Nanobody variants against PTS sugar transporter subunit IIB

The starting design was a 115-residue nanobody (VHH) that could not be placed with confidence on its target, subunit IIB of a PTS sugar transporter from Zobellella. Every structure and binding outcome here was computed, and nothing was measured.

Target sequence: MNHHSVVTELLAALGGADNLARLSHCATRLRVDLHDETRFDKERIERLAPVVAVIEGSVLGQHKAYQLVVGPDNSQALYQALVEAGRLEQGKERGRLKGLTRRLFGNRD

Starting nanobody: QLQLVESGGGLVQAGGSMRLSCAASRNDGILYIGWHRQAPGKQRELVAKISDGTIVYADSVKGRFTISRDNTKNTVYLQMNSLKVEDTAVYYCAAVIPSDDDVYWGQGTQVTVSS

The predicted pose of the binder on its target:
Amino acid sequence: MNHHSVVTELLAALGGADNLARLSHCATRLRVDLHDETRFDKERIERLAPVVAVIEGSVLGQHKAYQLVVGPDNSQALYQALVEAGRLEQGKERGRLKGLTRRLFGNRD
Amino acid sequence: QLQLVESGGGLVQAGGSMRLSCAASRNDGILYIGWHRQAPGKQRELVAKISDGTIVYADSVKGRFTISRDNTKNTVYLQMNSLKVEDTAVYYCAAVIPSDDDVYWGQGTQVTVSS
């Protein structure tokens, strides 16, 4: 299983790294809380090979909870890969935005 | 506990058809039920599933396989048409109950497609 390519698509279908309020895992499931549930692409996630099922949780405060059932062979590996992909995406977005701003107007302050 | 029992497997010639059945020991609480398969030396892969009323197929079986569910019998069926040698595998039924942490698997049924 190529977890790297699956995780890139999964992160996009969750609405990107900035949409994750919480990420954890158990023996068989990834647990995600999302800021904006309208960015959750359930059908895209259900087509990913390691995903057995998507369980929709309750709204707690401002976040919508989901559980992605991925089985015991994938849970920890996908969790670790998703954490790393999210960190890289956030670093990339900050660098891209900062570079664009500097190019157009320079760094005034 | 949930128990799943697959049946209907066997030997079939390429181009042929076969119907698999998966009987569940309970009729309540199952959110997801579907079929996976494992060929020798390969990882288990999705074939077809019913999740919250939505049906999903693997690309390799679209147009050839049909999944259906009879809730009155707690049974899920996989109709396999236009079978290919590449469909040879052990077919497993899988189910998820939201309140349980485990994925439930059956014992598997062998499907062998000969040329």

Residues are numbered sequentially along each chain, without an antibody numbering scheme. All edits were in the nanobody, within its binding loops CDR1, CDR2 and CDR3. Each variant was built on and compared with the current lead, which at first was the starting design.

I97T/D101A, both in CDR3, ranked lower than the starting design. It made a hydrophobic side chain smaller and more polar and removed a carboxylate. Neither design had a reliable placement on the target, so the drop could not be traced to a contact or to either edit.

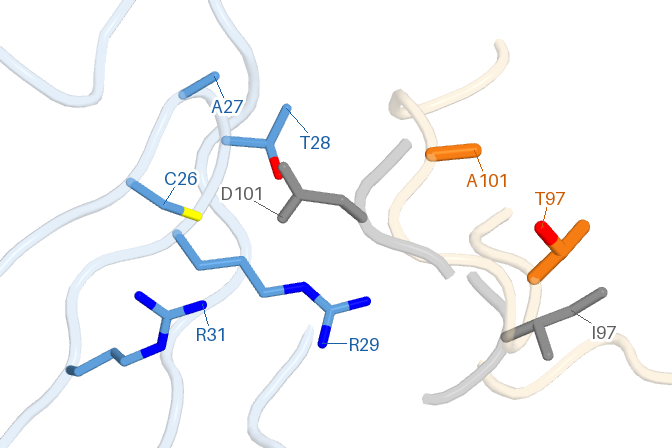
I97T/D101A with target C26, A27, T28, R29 and R31, showing old side chains in gray, new ones in orange and target residues in blue. These views use one predicted model apiece and draw its polar contacts as dashes; the text counts only contacts that most of the models share.

With S51G/D101S, predicted affinity was lower. CDR2 lost a hydroxyl and gained a flexible glycine, while CDR3 traded an aspartate for a neutral serine. Both variants so far had replaced D101, but each had a second edit, and there was still no dependable interface to inspect.

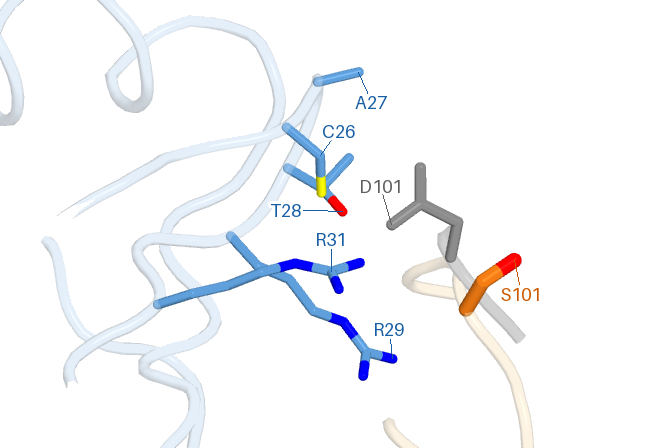
D101S shown with target C26, A27, T28, R29 and R31.

V96F was predicted to impair binding. It put an aromatic ring in place of a compact branched side chain near the start of CDR3. The position may have had little room for extra bulk, although the uncertain pose could not confirm this.

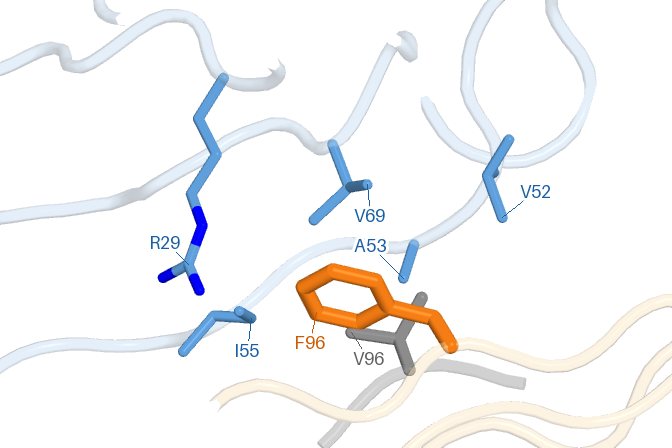
V96F shown with target R29, V52, A53, I55 and V69.

L31Y/K49N ranked about level with the current lead and was not kept. It introduced an aromatic residue into CDR1 and took a positive charge out of CDR2. The binding mode remained unresolved, and two neutral edits could not be told apart from two that cancelled.

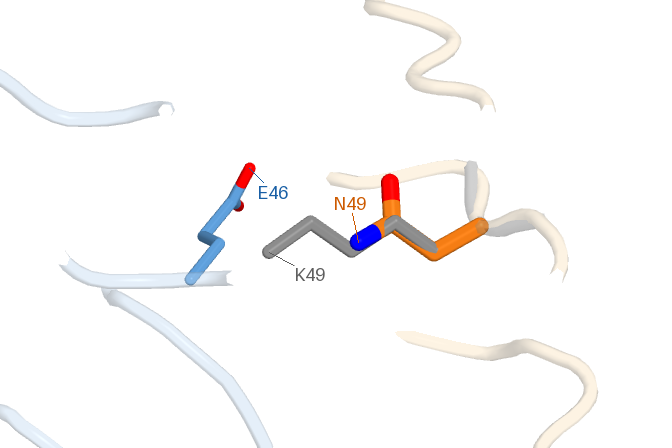
K49N and target E46, with the earlier nanobody superimposed on the variant's pose.

Y32W lowered predicted affinity. This CDR1 residue stayed aromatic but grew larger and lost its hydroxyl. Size was a possible cause, with no trustworthy contacts to support it.

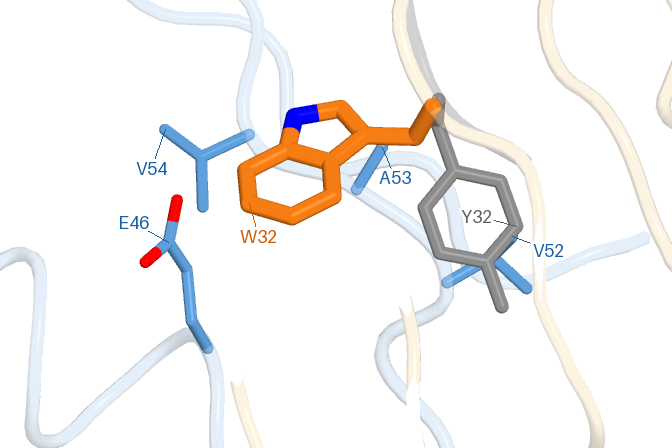
Y32W shown with target E46, V52, A53 and V54.

The pair Y32I/V96F ranked lower. It removed a ring from CDR1 and added one to CDR3, and the nanobody again failed to settle on the target. Since V96F had been unfavorable alone, the result said little about isoleucine at position 32.

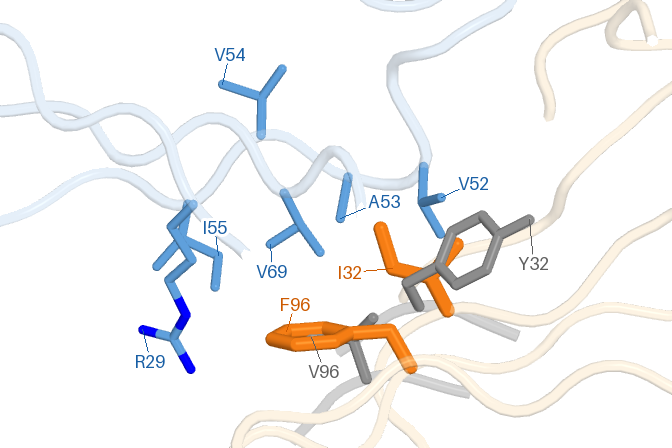
Y32I/V96F shown with target R29, V52, A53, V54, I55 and V69.

For I97L, in CDR3, predicted affinity came out lower. Leucine matches isoleucine in size but branches one carbon farther from the backbone. That suggested a sensitivity to side-chain shape, though the pose was too uncertain to show why.

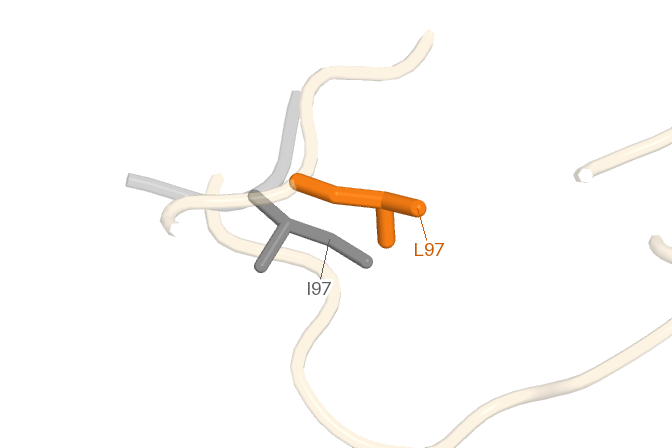
I97L, with no target residue close enough to be drawn.

S51L/V56I was predicted to impair binding, leaving the starting design as the current lead. Both edits added hydrophobic bulk to CDR2, and S51L also removed a hydrogen-bonding group. No reliable contacts were available to explain the loss.

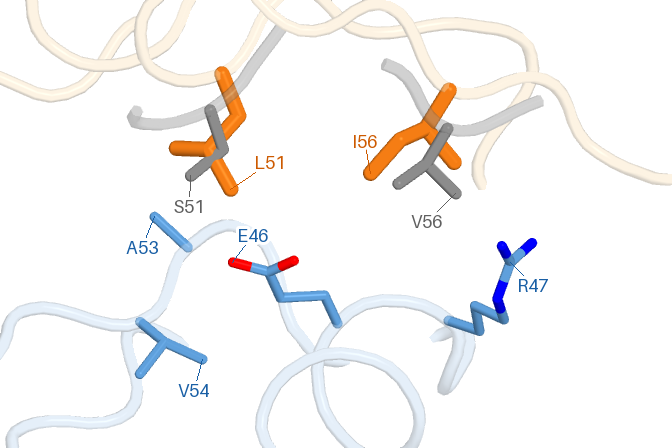
S51L/V56I shown with target E46, R47, A53 and V54.

D102A ranked far higher and became the current lead. The nanobody now had a well-defined pose, with CDR1 residues L31 and Y32 resting on target strand residues I55 and A53, respectively, and CDR3 residue D101 against target loop residue T28. The new alanine only grazed target T28 and R29, so its own contacts hardly accounted for the gain. More likely the benefit came from removing the aspartate, the last in a run of three. A carboxylate there may have repelled its acidic neighbors or been costly to strip of water at the edge of the interface.

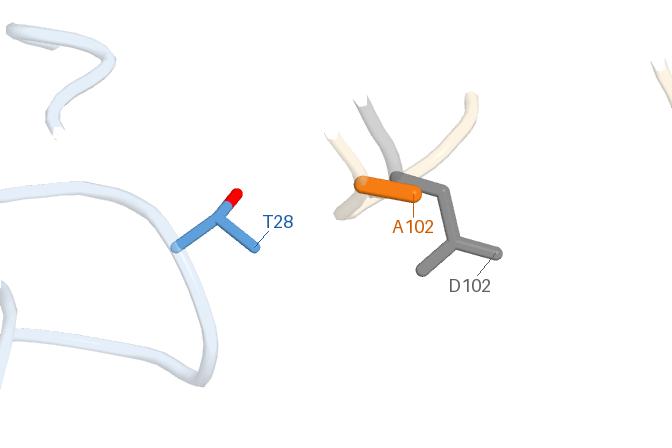
D102A shown with target T28.

Adding L31I/Y32V raised predicted affinity, and both CDR1 edits were carried forward with D102A. L31 had leaned on target I55, whereas I31 made no consistent contact. V32 kept the tyrosine's contact with target A53 using a much smaller side chain. Elsewhere, nanobody D101 lost its packing against target T28, though it was hydrogen-bonded to that residue in the new lead. These contacts did not explain the gain, but they showed that position 32 could reach the target strand without a ring.

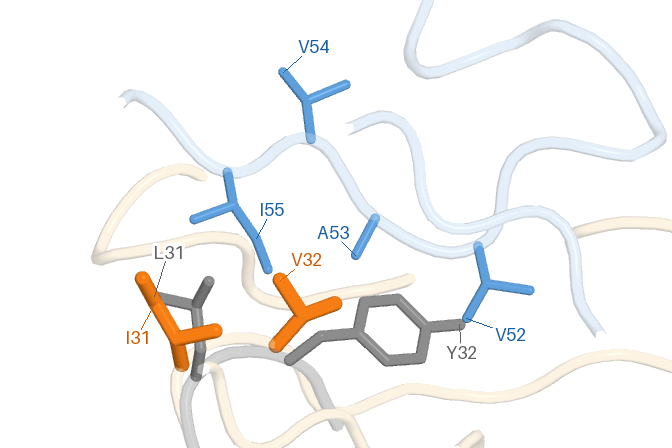
L31I/Y32V shown with target V52, A53, V54 and I55.

V56I/D101G ranked far lower than the current lead. In CDR2, I56 pressed against target helix residues E46 and R47, which valine had only brushed. In CDR3, D101 had nestled against target C26 and A27, hydrogen-bonding to the backbone of target A27 and T28 and to the T28 side chain. Glycine kept none of this and made only a backbone hydrogen bond to target R29.

The pose also shifted. Salt bridges from nanobody K49 to target E46 and from nanobody D59 to target R47 disappeared, and nanobody V103 replaced V96 against target V69. Nanobody D52 gained a salt bridge to target K42, and nanobody L46 a backbone hydrogen bond with target A49. A carboxylate suits a loop that offers backbone amides and a hydroxyl, so a lost anchor at D101 was a plausible cause, though the edit was not tested alone.

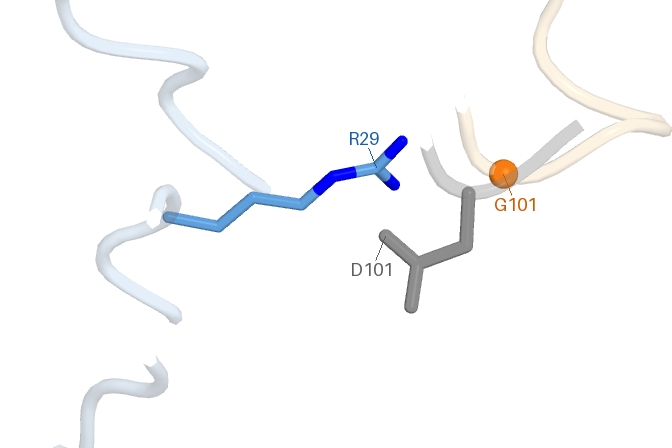
D101G and target R29, with the earlier nanobody superimposed on the variant's pose.

K49R/V96M was predicted to impair binding severely. In the current lead, K49 of CDR2 lay against target E46, formed a salt bridge with it and donated hydrogen bonds to the backbone of target E46 and V52. Nanobody V96 covered target strand residues A53 and V69. The variant could no longer be placed reliably, even though its edits preserved charge and hydrophobic character. One or both of the longer side chains probably fitted poorly.

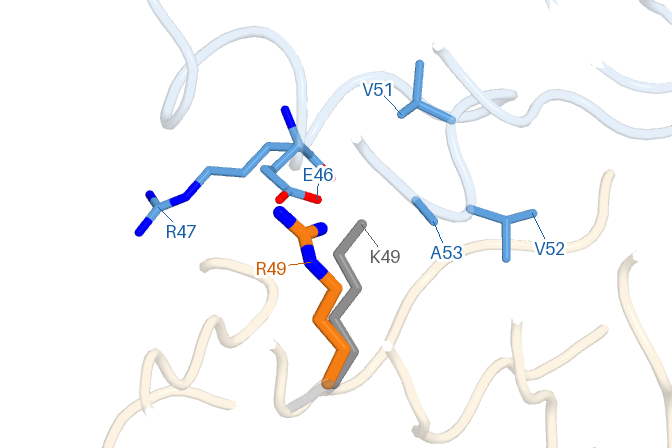
K49R with target E46, R47, V51, V52 and A53, the variant superimposed on the earlier design's pose.

With D101V/A102S, predicted affinity was much lower. Valine cannot accept the hydrogen bonds that D101 received from target A27 and T28, and V101 was left with a backbone hydrogen bond to target R29. S102 lost the alanine's light contact with the target. Nanobody I97 also lost its backbone bond to target R29. The salt bridge between nanobody D52 and target K42 appeared again, evidently without making up the difference.

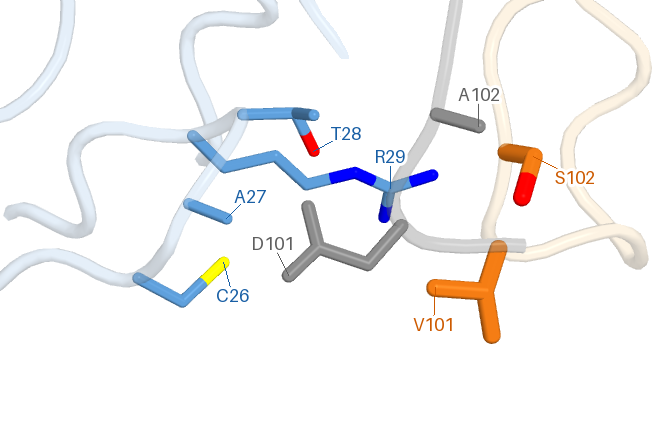
D101V/A102S shown with target C26, A27, T28 and R29.

The single edit A102P ranked far lower. Proline still skimmed target T28 but no longer reached target R29. The larger change was next door, where nanobody D101 lost its packing against target C26 and A27 and its hydrogen bond to the A27 backbone. Its own backbone now bonded to target T28, and nanobody I31 met target I55. Proline restricts backbone geometry and lacks an amide hydrogen, so it probably pulled the neighboring aspartate out of position.

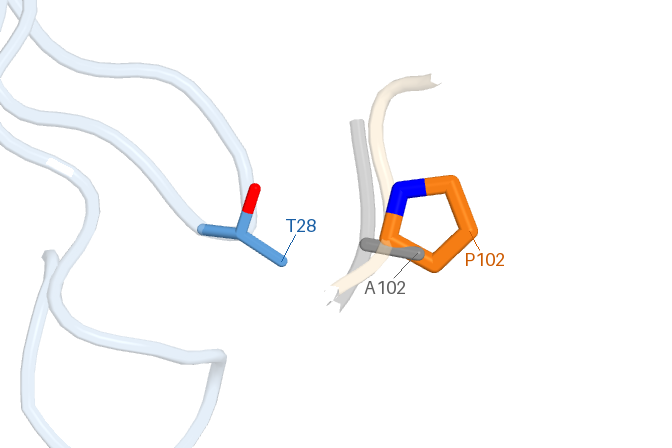
A102P shown with target T28.

D101A/A102D lowered predicted affinity sharply. The pair in effect moved the aspartate one place along CDR3 while keeping the net charge. A101 offered only a backbone hydrogen bond to target T28, and D102 made just a glancing contact with that residue. Nanobody I97 lost its bond to target R29, while nanobody I31 and L46 gained contacts with target I55 and R47, respectively. The exact position of the carboxylate appeared to matter, beyond the loop's overall charge.

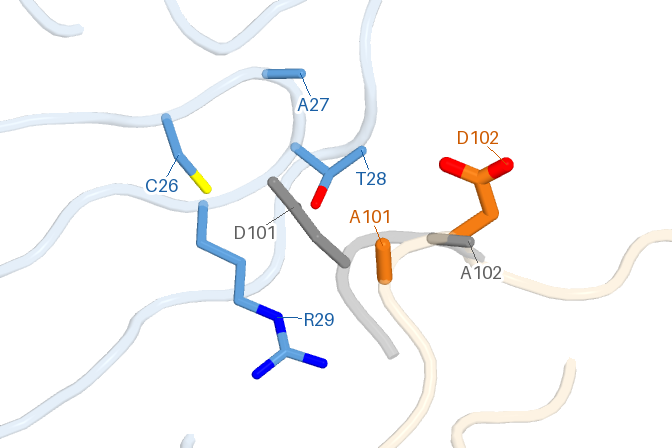
D101A/A102D shown with target C26, A27, T28 and R29.

V32T/V56I was predicted to improve binding and became the current lead. T32, similar in shape to valine but bearing a hydroxyl, stayed against target A53. The extra carbon of I56 turned a marginal contact with target E46 and R47 into firmer packing, plausibly along the aliphatic parts of those side chains. Nanobody P98 also came to rest on target I55. Neither edit could be credited alone, but the presence of V56I here pointed further toward D101G as the problem in V56I/D101G.

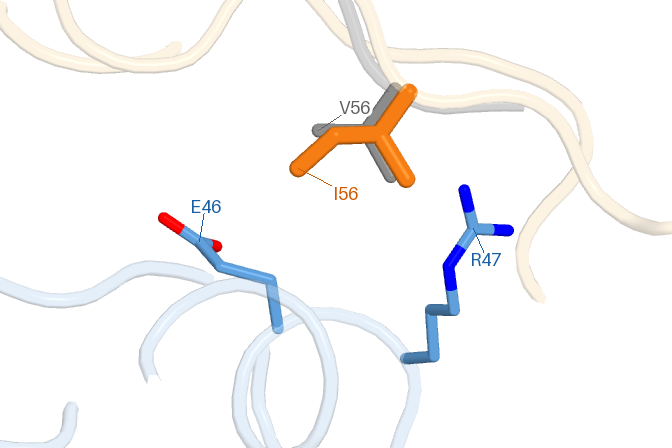
V56I shown with target E46 and R47.

T54K/V103M ranked far lower. In CDR2, K54 formed a salt bridge with target helix residue E43, which threonine had scarcely reached. In CDR3, M103 kept the valine's contact with target V52 and extended to target V69 and G71. Nanobody D52 also paired with target K42, and nanobody I31 touched target I55. However, the side chain of nanobody D101 lost its hydrogen bonds to the backbone of target A27 and T28, while its own backbone gained one to T28. The added contacts may have come at the cost of unseating D101, though which edit was responsible remained open.

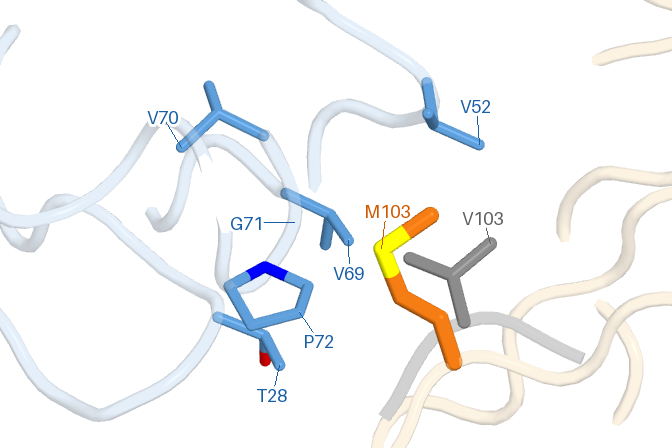
V103M shown with target T28, V52, V69, V70, G71 and P72.

For P98T, predicted affinity was much lower. This CDR3 proline had lain against target I55 and accepted a backbone hydrogen bond from target R29, whereas threonine held no stable contact. Nanobody I97 lost its bond to target R29 too, and nanobody D101 lost its contact with target C26 and its bond to the target A27 backbone. As with A102P, nanobody I31 met target I55 and the D101 backbone bonded to target T28. P98 seemed to provide both a hydrophobic surface and the rigidity that kept CDR3 aligned.

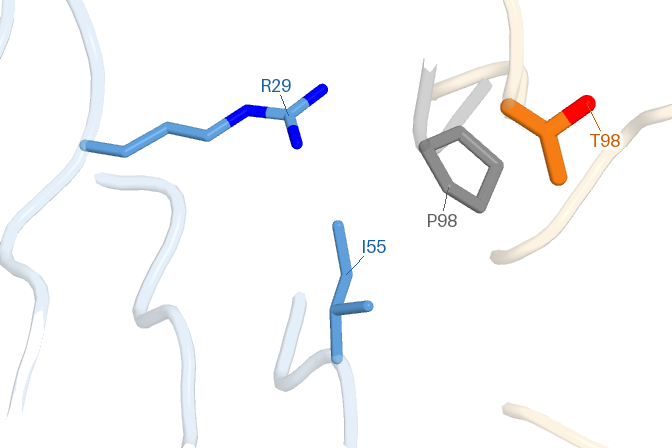
P98T shown with target R29 and I55.

The best design overall was L31I/Y32T/V56I/D102A, written relative to the start. It ranked far higher than the starting design, and its interface was predicted with confidence.

Final nanobody: QLQLVESGGGLVQAGGSMRLSCAASRNDGIITIGWHRQAPGKQRELVAKISDGTIIYADSVKGRFTISRDNTKNTVYLQMNSLKVEDTAVYYCAAVIPSDDAVYWGQGTQVTVSS

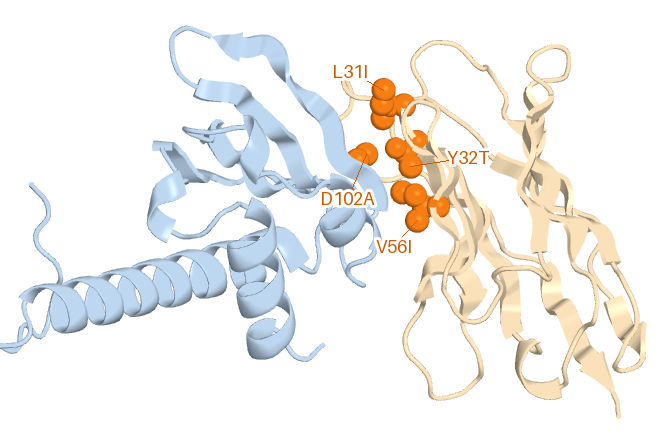
The whole final complex, with the target in pale blue, the nanobody in pale orange and the side chains that differ from the start as orange spheres.

Against this target, the predictions favored a CDR3 that seated an aspartate at position 101 against target C26, A27 and T28, while the backbone of nanobody I97, P98 and D100 hydrogen-bonded to target R29. That arrangement went with isoleucine at 97, proline at 98 and a small, neutral alanine at 102. Compact side chains suited the target's hydrophobic patch, with nanobody V96 on target A53 and V69, nanobody V103 on target V52, and threonine or valine at 32 on target A53.

Along the target helix, the favored design used lysine at 49 to pair with target E46 and bond to the backbone of target E46, V51 and V52. Serine at 51 added a hydrogen bond to target E46, isoleucine at 56 covered target E46 and R47, and the backbone of nanobody Y57 bonded to target R47. Nanobody framework residue K62 sat near that same arginine, a possible repulsion that no variant tested.

The predictions disfavored aspartate or proline at 102, threonine at 98 and every variant that replaced D101. In the starting design they also disfavored tryptophan at 32, phenylalanine at 96 and leucine at 97. The longer side chains of K49R/V96M and T54K/V103M fared poorly as pairs. Extra salt bridges and packing elsewhere did not raise predicted affinity in any variant where D101 lost its hydrogen bonding to the target loop's backbone.